A protein surface that mixes acidic, basic and greasy side chains poses a chemical problem: a binder must cover the nonpolar parts without leaving nearby charges stranded away from water. The largely helical site considered here, on the XisI protein from Cyanobacteriota, is such a surface, and the binder is a nanobody. All structures and outcomes below are model predictions, and none comes from an experiment.

Target sequence: MDSLDNYYEVIKSILVEYAKLPYAHGKLERKLVIGEDRRNYVLLTVGELKGKRVHSCIVHLEVVGDKIWIHEDGLEDGITDDLLRAGIPQNKIVLGFYLPHIRRYTEFAVN

Starting nanobody: QVQLQESGGGLVQAGGSLRLSCAASGNASLIRFAGWYRQAPGKEREFVAAIFRNGVTNYADSVKGRFTISRDNAKNTVYLQMNSLKPEDTAVYYCASSFRTYWGQGTQVTVSS

A model of the two together, with the target as the first chain:
């Protein structure tokens, strides 16, 4: 299993658990969308709350080369600990929501 | 509250085998995710193996083919079968459950050459 296949199994296994979490307020749900090339993973909140339509991105991960880019992370505790706990090395994670010169001051990869 | 108890460690000769256990009690669940980690003296804790709800496993390269993670959902217990042990496998081994990193006190594995 190459790194893309390994990343797919790990990322999917993590995000499916978040997608299963119930909302307290009845007409919201989470949807996990995976690109056919297994490179983009998007967890959405969709539905209705207080008569208003809801459609927002909770998490967007993208596999670029041999690294996992985090473009969006709206989870309360973040997604990085889930990735690390599952065995993804720190140097294979890029905090894509930061500008490049900020990333060099983190413990994660710059690019 | 998550409570995890590791057991099964000990002194073993190189080439030998050990089976570690991690039992969860109280509100703890190993069904969603369980992981094994290890820390040798003077080194950072490192990932060893993980198992997810759907049965997907992941292993550190250094243990692939020698270690096997498994789970018994009825007993809320996760195992690490360690075969072909090497001196570099010497460490305190910890298990962790999902979501937040909770782990027990660890179990010592010492592999003599």
């Amino acid at each position: 299993m190459d790194s893309l296949d390994n990343y797919y199994e790990v990322i999917k296994s993590i995000l499916v658990e978040y997608a299963k979490l119930p909302y307290a307020h009845g007409k919201l749900e989470r949807k996990l969308v995976i690109g056919e090339d297994r490179r983009n993973y998007v967890l959405l909140t969709v539905g209705e709350l207080k008569g208003k339509r809801v459609h927002s991105c909770i998490v967007h991960l993208e596999v670029v080369g041999d690294k996992i880019w985090i473009h969006e992370d709206g989870l309360e505790d973040g997604i990085t600990d889930d990735l690390l706990r599952a065995g993804i090395p720190q140097n294979k994670i890029v905090l894509g929501f930061y500008l490049p010169h900020i990333r060099r001051y983190t413990e994660f990869a710059v690019n | 509250q998550v409570q995890l108890q590791e057991s099964g460690g000990g002194l073993v000769q190189a080439g030998g085998s050990l089976r570690l256990s991690c039992a969860a009690s109280g509100n703890a669940s190993l069904i969603r995710f369980a992981g094994w980690y290890r820390q040798a003296p003077g080194k950072e804790r490192e990932f060893v193996a993980a198992i997810f709800r759907n049965g997907v496993t992941n292993y550190a390269d250094s243990v692939k083919g020698r270690f096997t993670i498994s789970r018994d959902n009825a007993k809320n217990t996760v195992y690490l079968q360690m075969n072909s042990l090497k001196p570099e496998d010497t460490a305190v081994y910890y298990c962790a459950s999902s979501f937040r990193t909770y782990w027990g006190q660890g179990t010592q594995v010492t592999v003599s050459s």

Residues are numbered sequentially along each chain, not by an antibody scheme. Every swap is in the nanobody, within its binding loops CDR1, CDR2 and CDR3. Each variant is built on and compared with the working design, the best one so far.

Q: What does Arg32→Thr + Asn58→Ser do to the starting design?

A: Computed binding goes down sharply. Arg32 in CDR1 rests against the target's Glu17, while Asn58 in CDR2 touches the target's Val10 and hydrogen-bonds to its Asn6 and Ala86 backbone. The shorter replacements may not reach these partners. The variant has no reliable pose, so the start remains the working design.

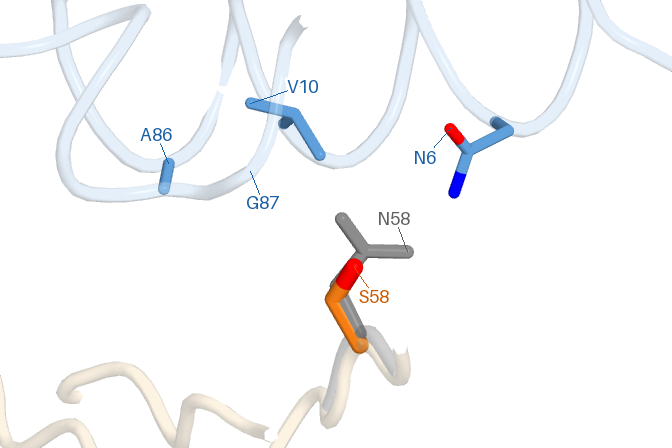
Asn58→Ser, laid onto the earlier pose near the target's Asn6, Val10 and Ala86, with the old side chain gray, the new one orange and target residues blue. Here and below, any dashes link polar atoms that lie close in one sampled model; the text goes by what most predictions agree on, which may be fewer bonds.

Q: How does Arg53→His + Val56→Leu fare in CDR2?

A: It is expected to reduce affinity greatly. Arg53 forms a salt bridge with the target's Glu17, despite the like charge of Lys20 nearby, and Val56 lies against the target's Glu9. Histidine, shorter and mostly neutral, would probably give up the bridge, but either swap could explain the uncertain placement.

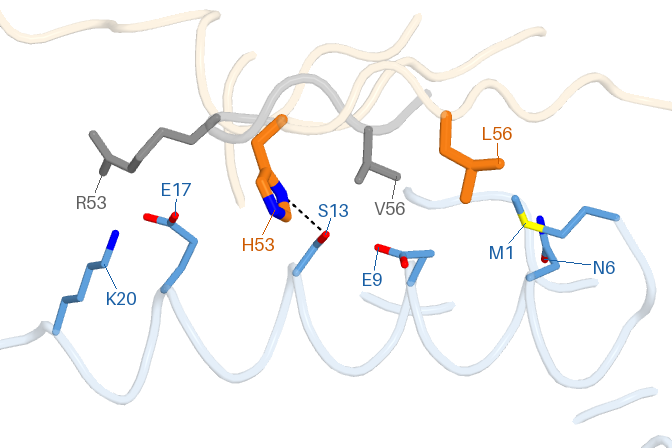
Arg53→His + Val56→Leu beside the target's Glu9, Glu17 and Lys20.

Q: What follows from Asn54→Val alone?

A: This CDR2 swap is computed to be highly unfavorable. Asn54 hydrogen-bonds to the target's Ser13, which a valine side chain cannot do. Valine's branching may also suit the loop's shape poorly, so the lost bond need not be the cause.

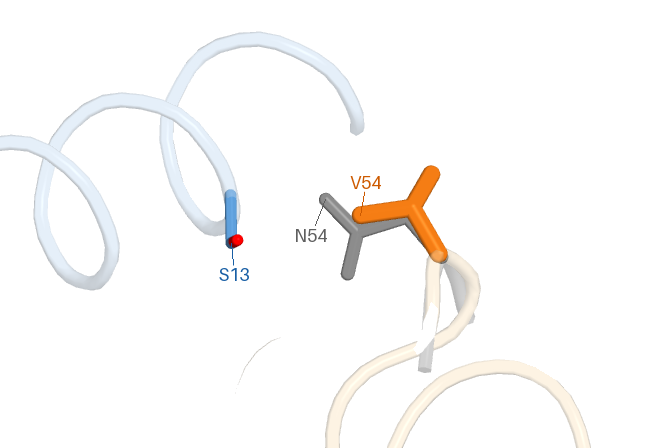
Asn54→Val next to the target's Ser13.

Q: What about Phe52→Ile + Phe99→Glu?

A: The variant is far inferior by the score. Phe52 in CDR2 covers the target's Ser13, Ile14 and Ala86, and Phe99 in CDR3 bonds through its backbone to the target's Arg85. Isoleucine may cover less of that patch, and glutamate brings negative charge toward an acid-rich site. No dependable complex emerges.

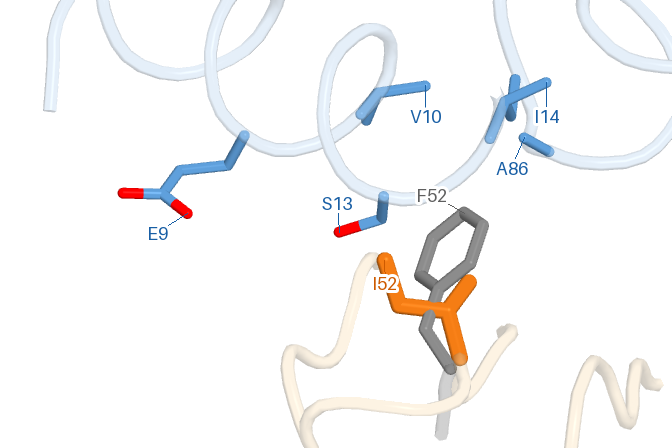
Phe52→Ile, set on the earlier pose among the target's Ser13, Ile14 and Ala86.

Q: What happens with Val56→Tyr?

A: It is expected to enhance affinity. Valine touches only the target's Glu9, whereas tyrosine keeps that contact, reaches the target's Met1 and hydrogen-bonds to its Asn6. A long ring with a polar tip seems to suit this partly polar spot. The gain comes even though Phe52 loses touch with the target's Ile14 and Asn54 loses its bond to Ser13. This becomes the working design.

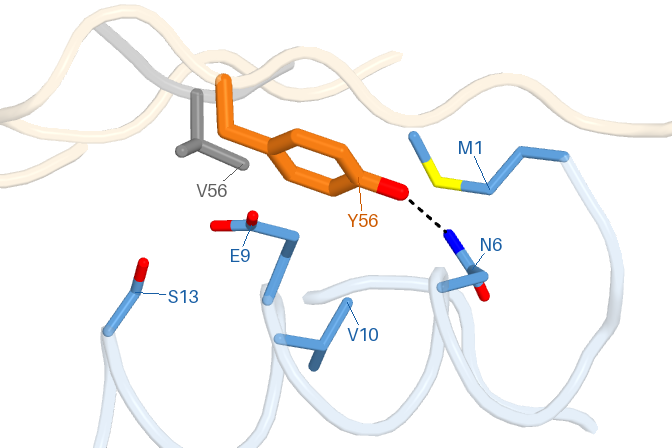
Val56→Tyr with the target's Met1, Asn6 and Glu9.

Q: With Tyr56 in place, what is the effect of Phe33→Gln + Asn58→Trp?

A: The pair is expected to hurt badly. Phe33 in CDR1 leans on the target's Arg85 and Ala86, and Asn58 links the target's Asn6 and Ala86 backbone. Glutamine removes an aromatic face, and tryptophan may be too bulky for asparagine's place. The model cannot settle on a pose.

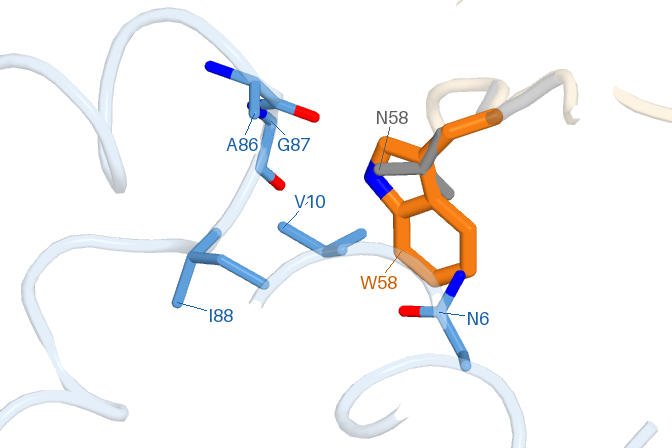
Asn58→Trp, overlaid on the earlier pose by the target's Asn6, Val10 and Ala86.

Q: How does Phe33→Val + Arg53→Gly compare?

A: Computed binding goes down steeply. Valine offers less surface than Phe33 to the target's Arg85 and Ala86, and glycine has no side chain to continue Arg53's salt bridge with the target's Glu17. Either loss could account for the result.

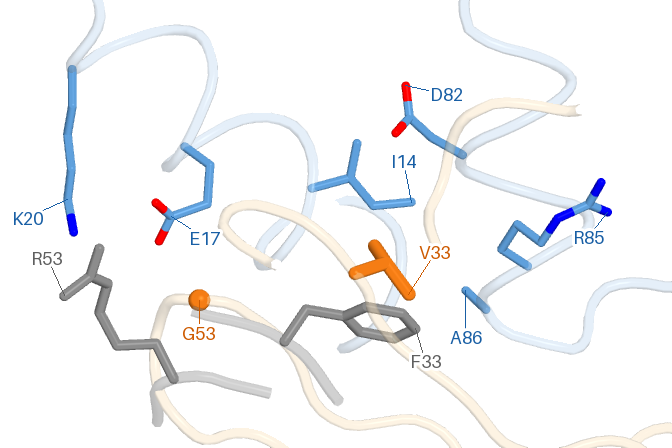
Phe33→Val + Arg53→Gly facing the target's Glu17, Arg85 and Ala86.

Q: What comes of Arg32→Asn + Tyr56→Ala?

A: A large reduction in affinity is expected. Alanine is too small to repeat Tyr56's contacts with the target's Met1, Asn6 and Glu9, while asparagine removes the long, positive side chain beside the target's Glu17. The nanobody's position becomes uncertain, and the working design stays unchanged.

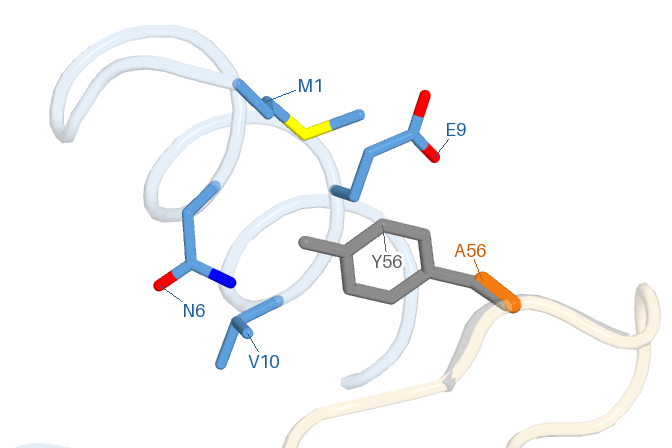
Tyr56→Ala, placed on the earlier pose near the target's Met1, Asn6 and Glu9.

Q: What comes of Arg32→Lys + Phe99→Asn?

A: This pair is computed to be favorable. Lysine keeps arginine's positive charge and its contact with the target's Glu17. Position 99 has no stable contact in either the working design or the variant. The gains appear elsewhere in CDR3: Ser97 makes a backbone hydrogen bond to the target's Arg85, and Arg100 forms salt bridges with the target's Asp81 and Asp82. The loop may have resettled, though neither swap can be credited alone. Both carry forward.

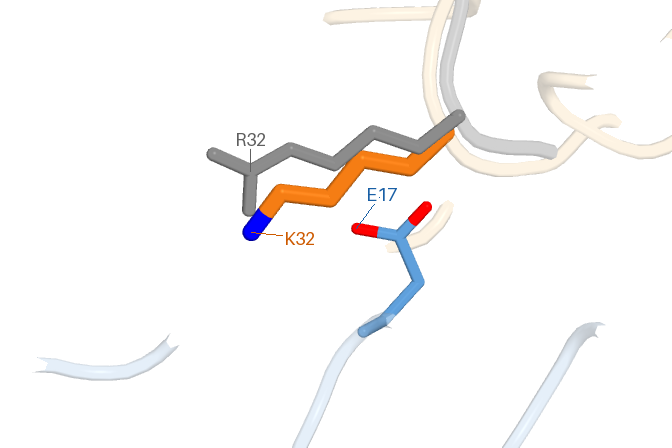
Arg32→Lys alongside the target's Glu17.

Q: Where does Phe52→Leu + Ser97→His leave the design?

A: It is much inferior by the score. Phe52 now lies over the target's Val10, Ser13 and Ala86, and Ser97 has its backbone bond to the target's Arg85. Leucine lacks the flat ring, and histidine may crowd CDR3 out of position, but with no trustworthy pose both ideas remain conjecture.

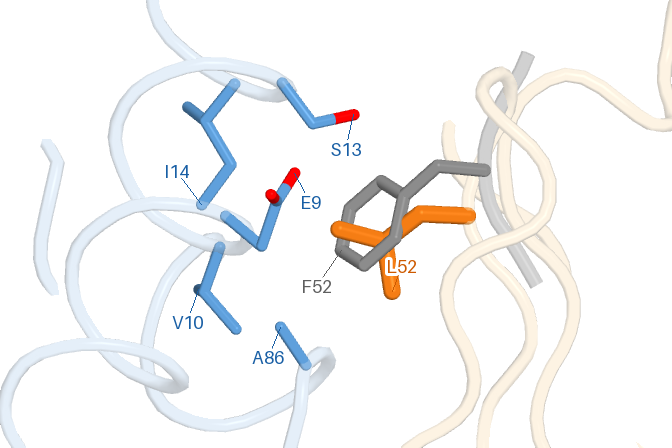
Phe52→Leu amid the target's Val10, Ser13 and Ala86.

Q: What does Phe33→Tyr + Tyr56→Phe do, adding one hydroxyl and removing another?

A: It is expected to hurt severely. Phenylalanine at 56 cannot make the side-chain hydrogen bond to the target's Asn6, and a hydroxyl at 33 may fit poorly against the target's Arg85 and Ala86. Keeping both rings is not enough to keep a credible pose.

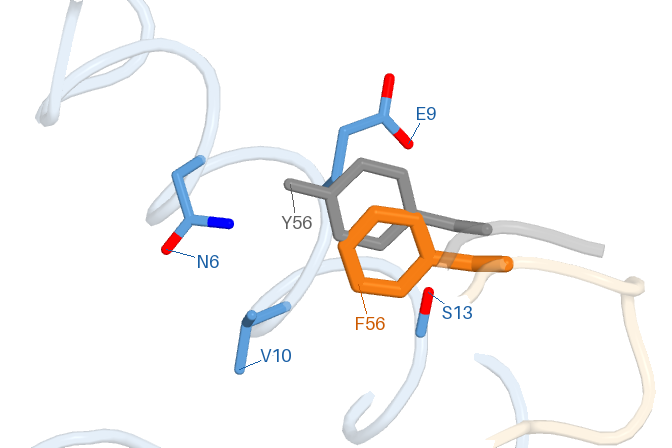
Tyr56→Phe near the target's Asn6 and Glu9.

Q: How does Asn58→Arg + Ser97→Gln turn out?

A: The variant is computed to be strongly unfavorable. Asn58's compact amide serves both the target's Asn6 and its Ala86 backbone, and the much longer arginine may not fit between them. Glutamine adds bulk where Ser97's backbone meets the target's Arg85, which could also contribute.

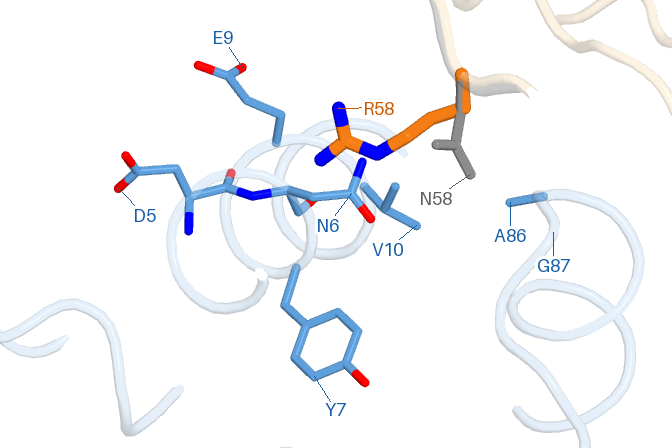
Asn58→Arg, superimposed on the earlier pose by the target's Asn6, Val10 and Ala86.

Q: What is the result of Arg100→Pro in CDR3?

A: Computed binding goes down by a wide margin. Arg100 forms salt bridges with the target's Asp81 and Asp82, hydrogen-bonds to its Tyr18 and lies along its Arg85 despite their like charges. Proline offers neither charge nor a hydrogen-bond donor, and it constrains the backbone. Losing this polar network is a likely cause.

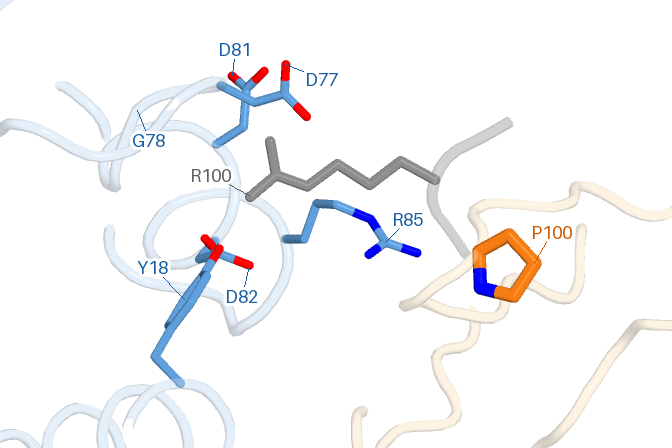
Arg100→Pro, shown on the earlier pose with the target's Tyr18, Asp81, Asp82 and Arg85.

Q: What happens under Tyr56→Val + Thr101→Asp?

A: These swaps are expected to reduce affinity drastically. Returning to valine gives up the hydrogen bond to the target's Asn6. Thr101 in CDR3 has no lasting contact, though an aspartate there might be repelled by the target's acids. Since the starting design holds a pose with Val56, the reversal may not explain the whole drop.

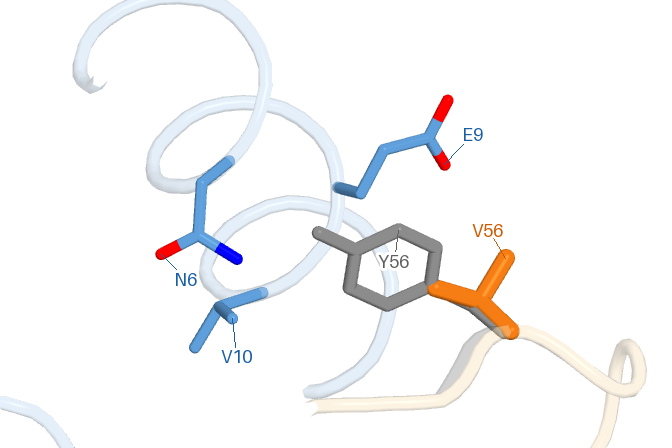
Tyr56→Val, mapped onto the earlier pose beside the target's Asn6 and Glu9.

Q: How does the design respond to Arg53→Trp + Tyr56→Leu?

A: By the score, the variant is greatly inferior. Tryptophan cannot replace Arg53's salt bridge to the target's Glu17, and leucine cannot replace Tyr56's hydrogen bond to its Asn6. Greasy bulk appears to be a poor substitute for these polar links, although their effects cannot be separated.

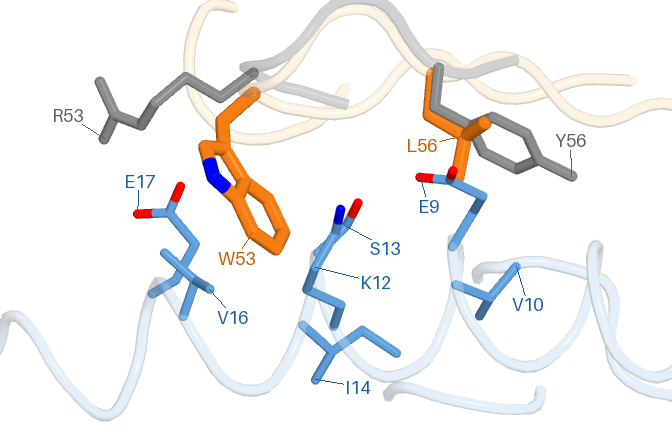
Arg53→Trp + Tyr56→Leu, laid over the earlier pose along the target's Glu9, Ser13 and Glu17.

Q: What does Arg100→Phe bring?

A: On its own, this swap is expected to hurt heavily. A phenyl ring could in principle stack on the target's Arg85, but it cannot pair with the target's Asp81 and Asp82 or hydrogen-bond to its Tyr18. Phenylalanine lacks proline's backbone constraint, so their shared outcome points to the loss of arginine's charged, hydrogen-bonding tip.

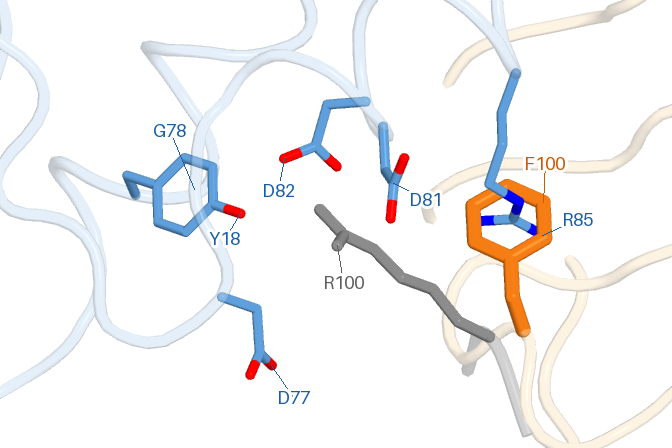
Arg100→Phe, positioned on the earlier pose near the target's Tyr18, Asp81, Asp82 and Arg85.

Q: And Ser97→Asp + Arg100→Asp?

A: The combination is computed to be very unfavorable. Aspartates might seem to complement the target's Arg85, which Ser97's backbone meets. However, the one at 100 would face the target's Asp81 and Asp82, probably turning attraction into repulsion. No convincing pose is found.

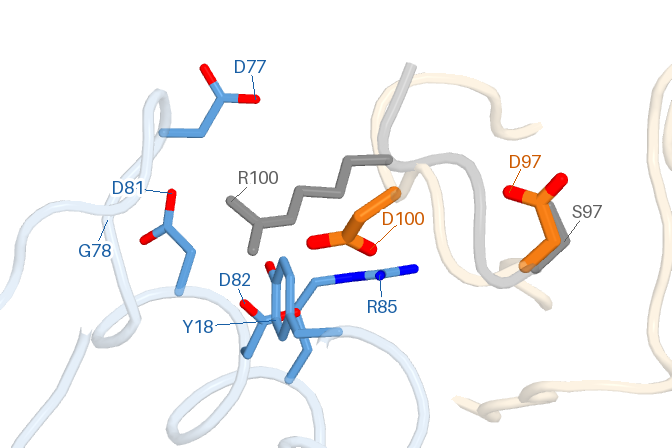
Ser97→Asp + Arg100→Asp, drawn on the earlier pose with the target's Asp81, Asp82 and Arg85.

Q: How does Asn54→Ala + Asn58→Arg fare?

A: Computed binding again goes down sharply. Asn54 by now only grazes the target's Glu9 and Ser13, whereas Asn58 still bonds to the target's Asn6 and Ala86 backbone. That casts suspicion on position 58, but the earlier result with Asn54→Val means position 54 cannot be cleared.

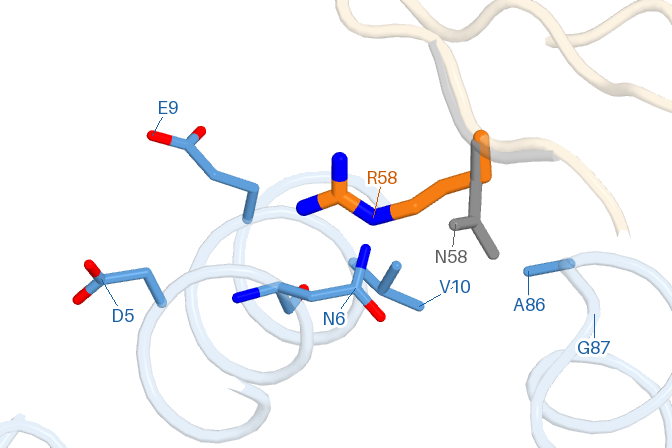
Asn58→Arg, transferred onto the earlier pose near the target's Asn6, Glu9 and Ala86.

Q: What is the effect of Ser98→Trp + Thr101→Gly in CDR3?

A: The pair is expected to help. Ser98 only brushes the target's Arg85, whereas tryptophan makes a backbone hydrogen bond to it and spreads over the target's Glu17 and Tyr18. Phe52 regains the target's Ile14, and Arg100 stops lying along Arg85 while gaining a bond to the target's Asp77 backbone. The broad ring plausibly fills unused space. Position 101 has no steady contact before or after, but glycine could help by freeing the loop, so the credit is unresolved. Both swaps are kept.

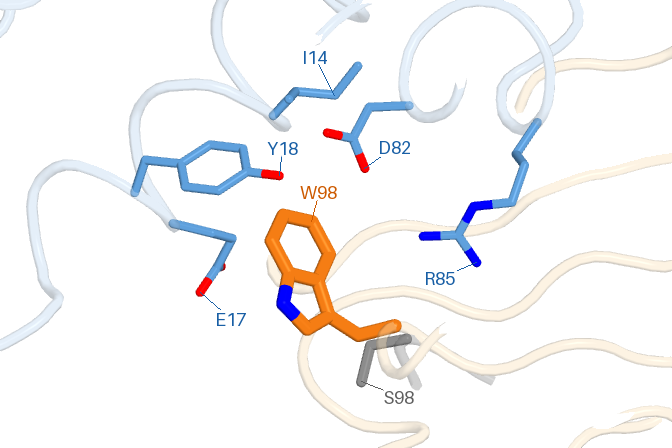
Ser98→Trp with the target's Glu17, Tyr18 and Arg85.

That variant is the best overall. It carries Arg32→Lys + Val56→Tyr + Ser98→Trp + Phe99→Asn + Thr101→Gly, has a confidently predicted interface and is far superior to the start by the score.

Final nanobody: QVQLQESGGGLVQAGGSLRLSCAASGNASLIKFAGWYRQAPGKEREFVAAIFRNGYTNYADSVKGRFTISRDNAKNTVYLQMNSLKPEDTAVYYCASWNRGYWGQGTQVTVSS

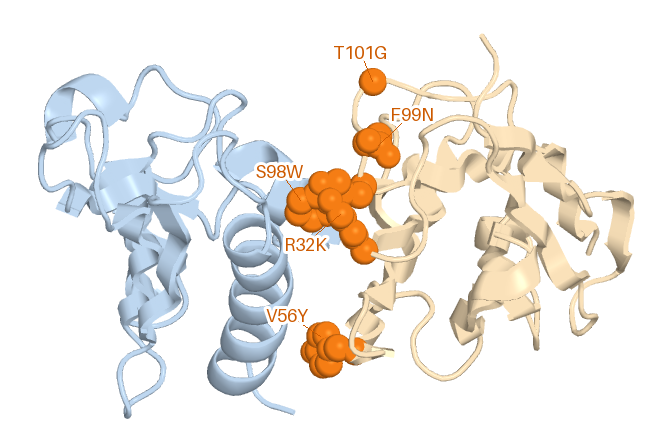
The whole final complex, with the target pale blue, the nanobody pale orange and side chains that differ from the start as orange spheres.

What this target wants, as far as the predictions go, is aromatic cover combined with well-placed positive charge. They favor arginine at nanobody position 100, the best-supported requirement, where it pairs with the target's Asp81 and Asp82 and bonds to its Tyr18 and the backbone of Asp77 and Gly78. Beside the target's Glu17, they favor Arg53 and a long basic residue at 32.

The favored nanobody rings are Phe33 on the target's Arg85 and Ala86, Phe52 on its Ser13, Ile14 and Ala86, and Trp98 on its Glu17 and Tyr18. Framework residues Tyr37 and Phe47, never varied, also meet the stretch around the target's Arg85, as do the backbones of positions 97 and 98. In CDR2, the predictions favor Tyr56 and Asn58 as hydrogen-bond partners for the target's Asn6, and Asn54 beside its Ser13.

The predictions argue against removing the charge at 100, placing acids in CDR3, shrinking the rings, enlarging Ser97 or replacing either CDR2 asparagine. Apart from the warnings for positions 54 and 100, these rest on paired swaps and are correspondingly less certain.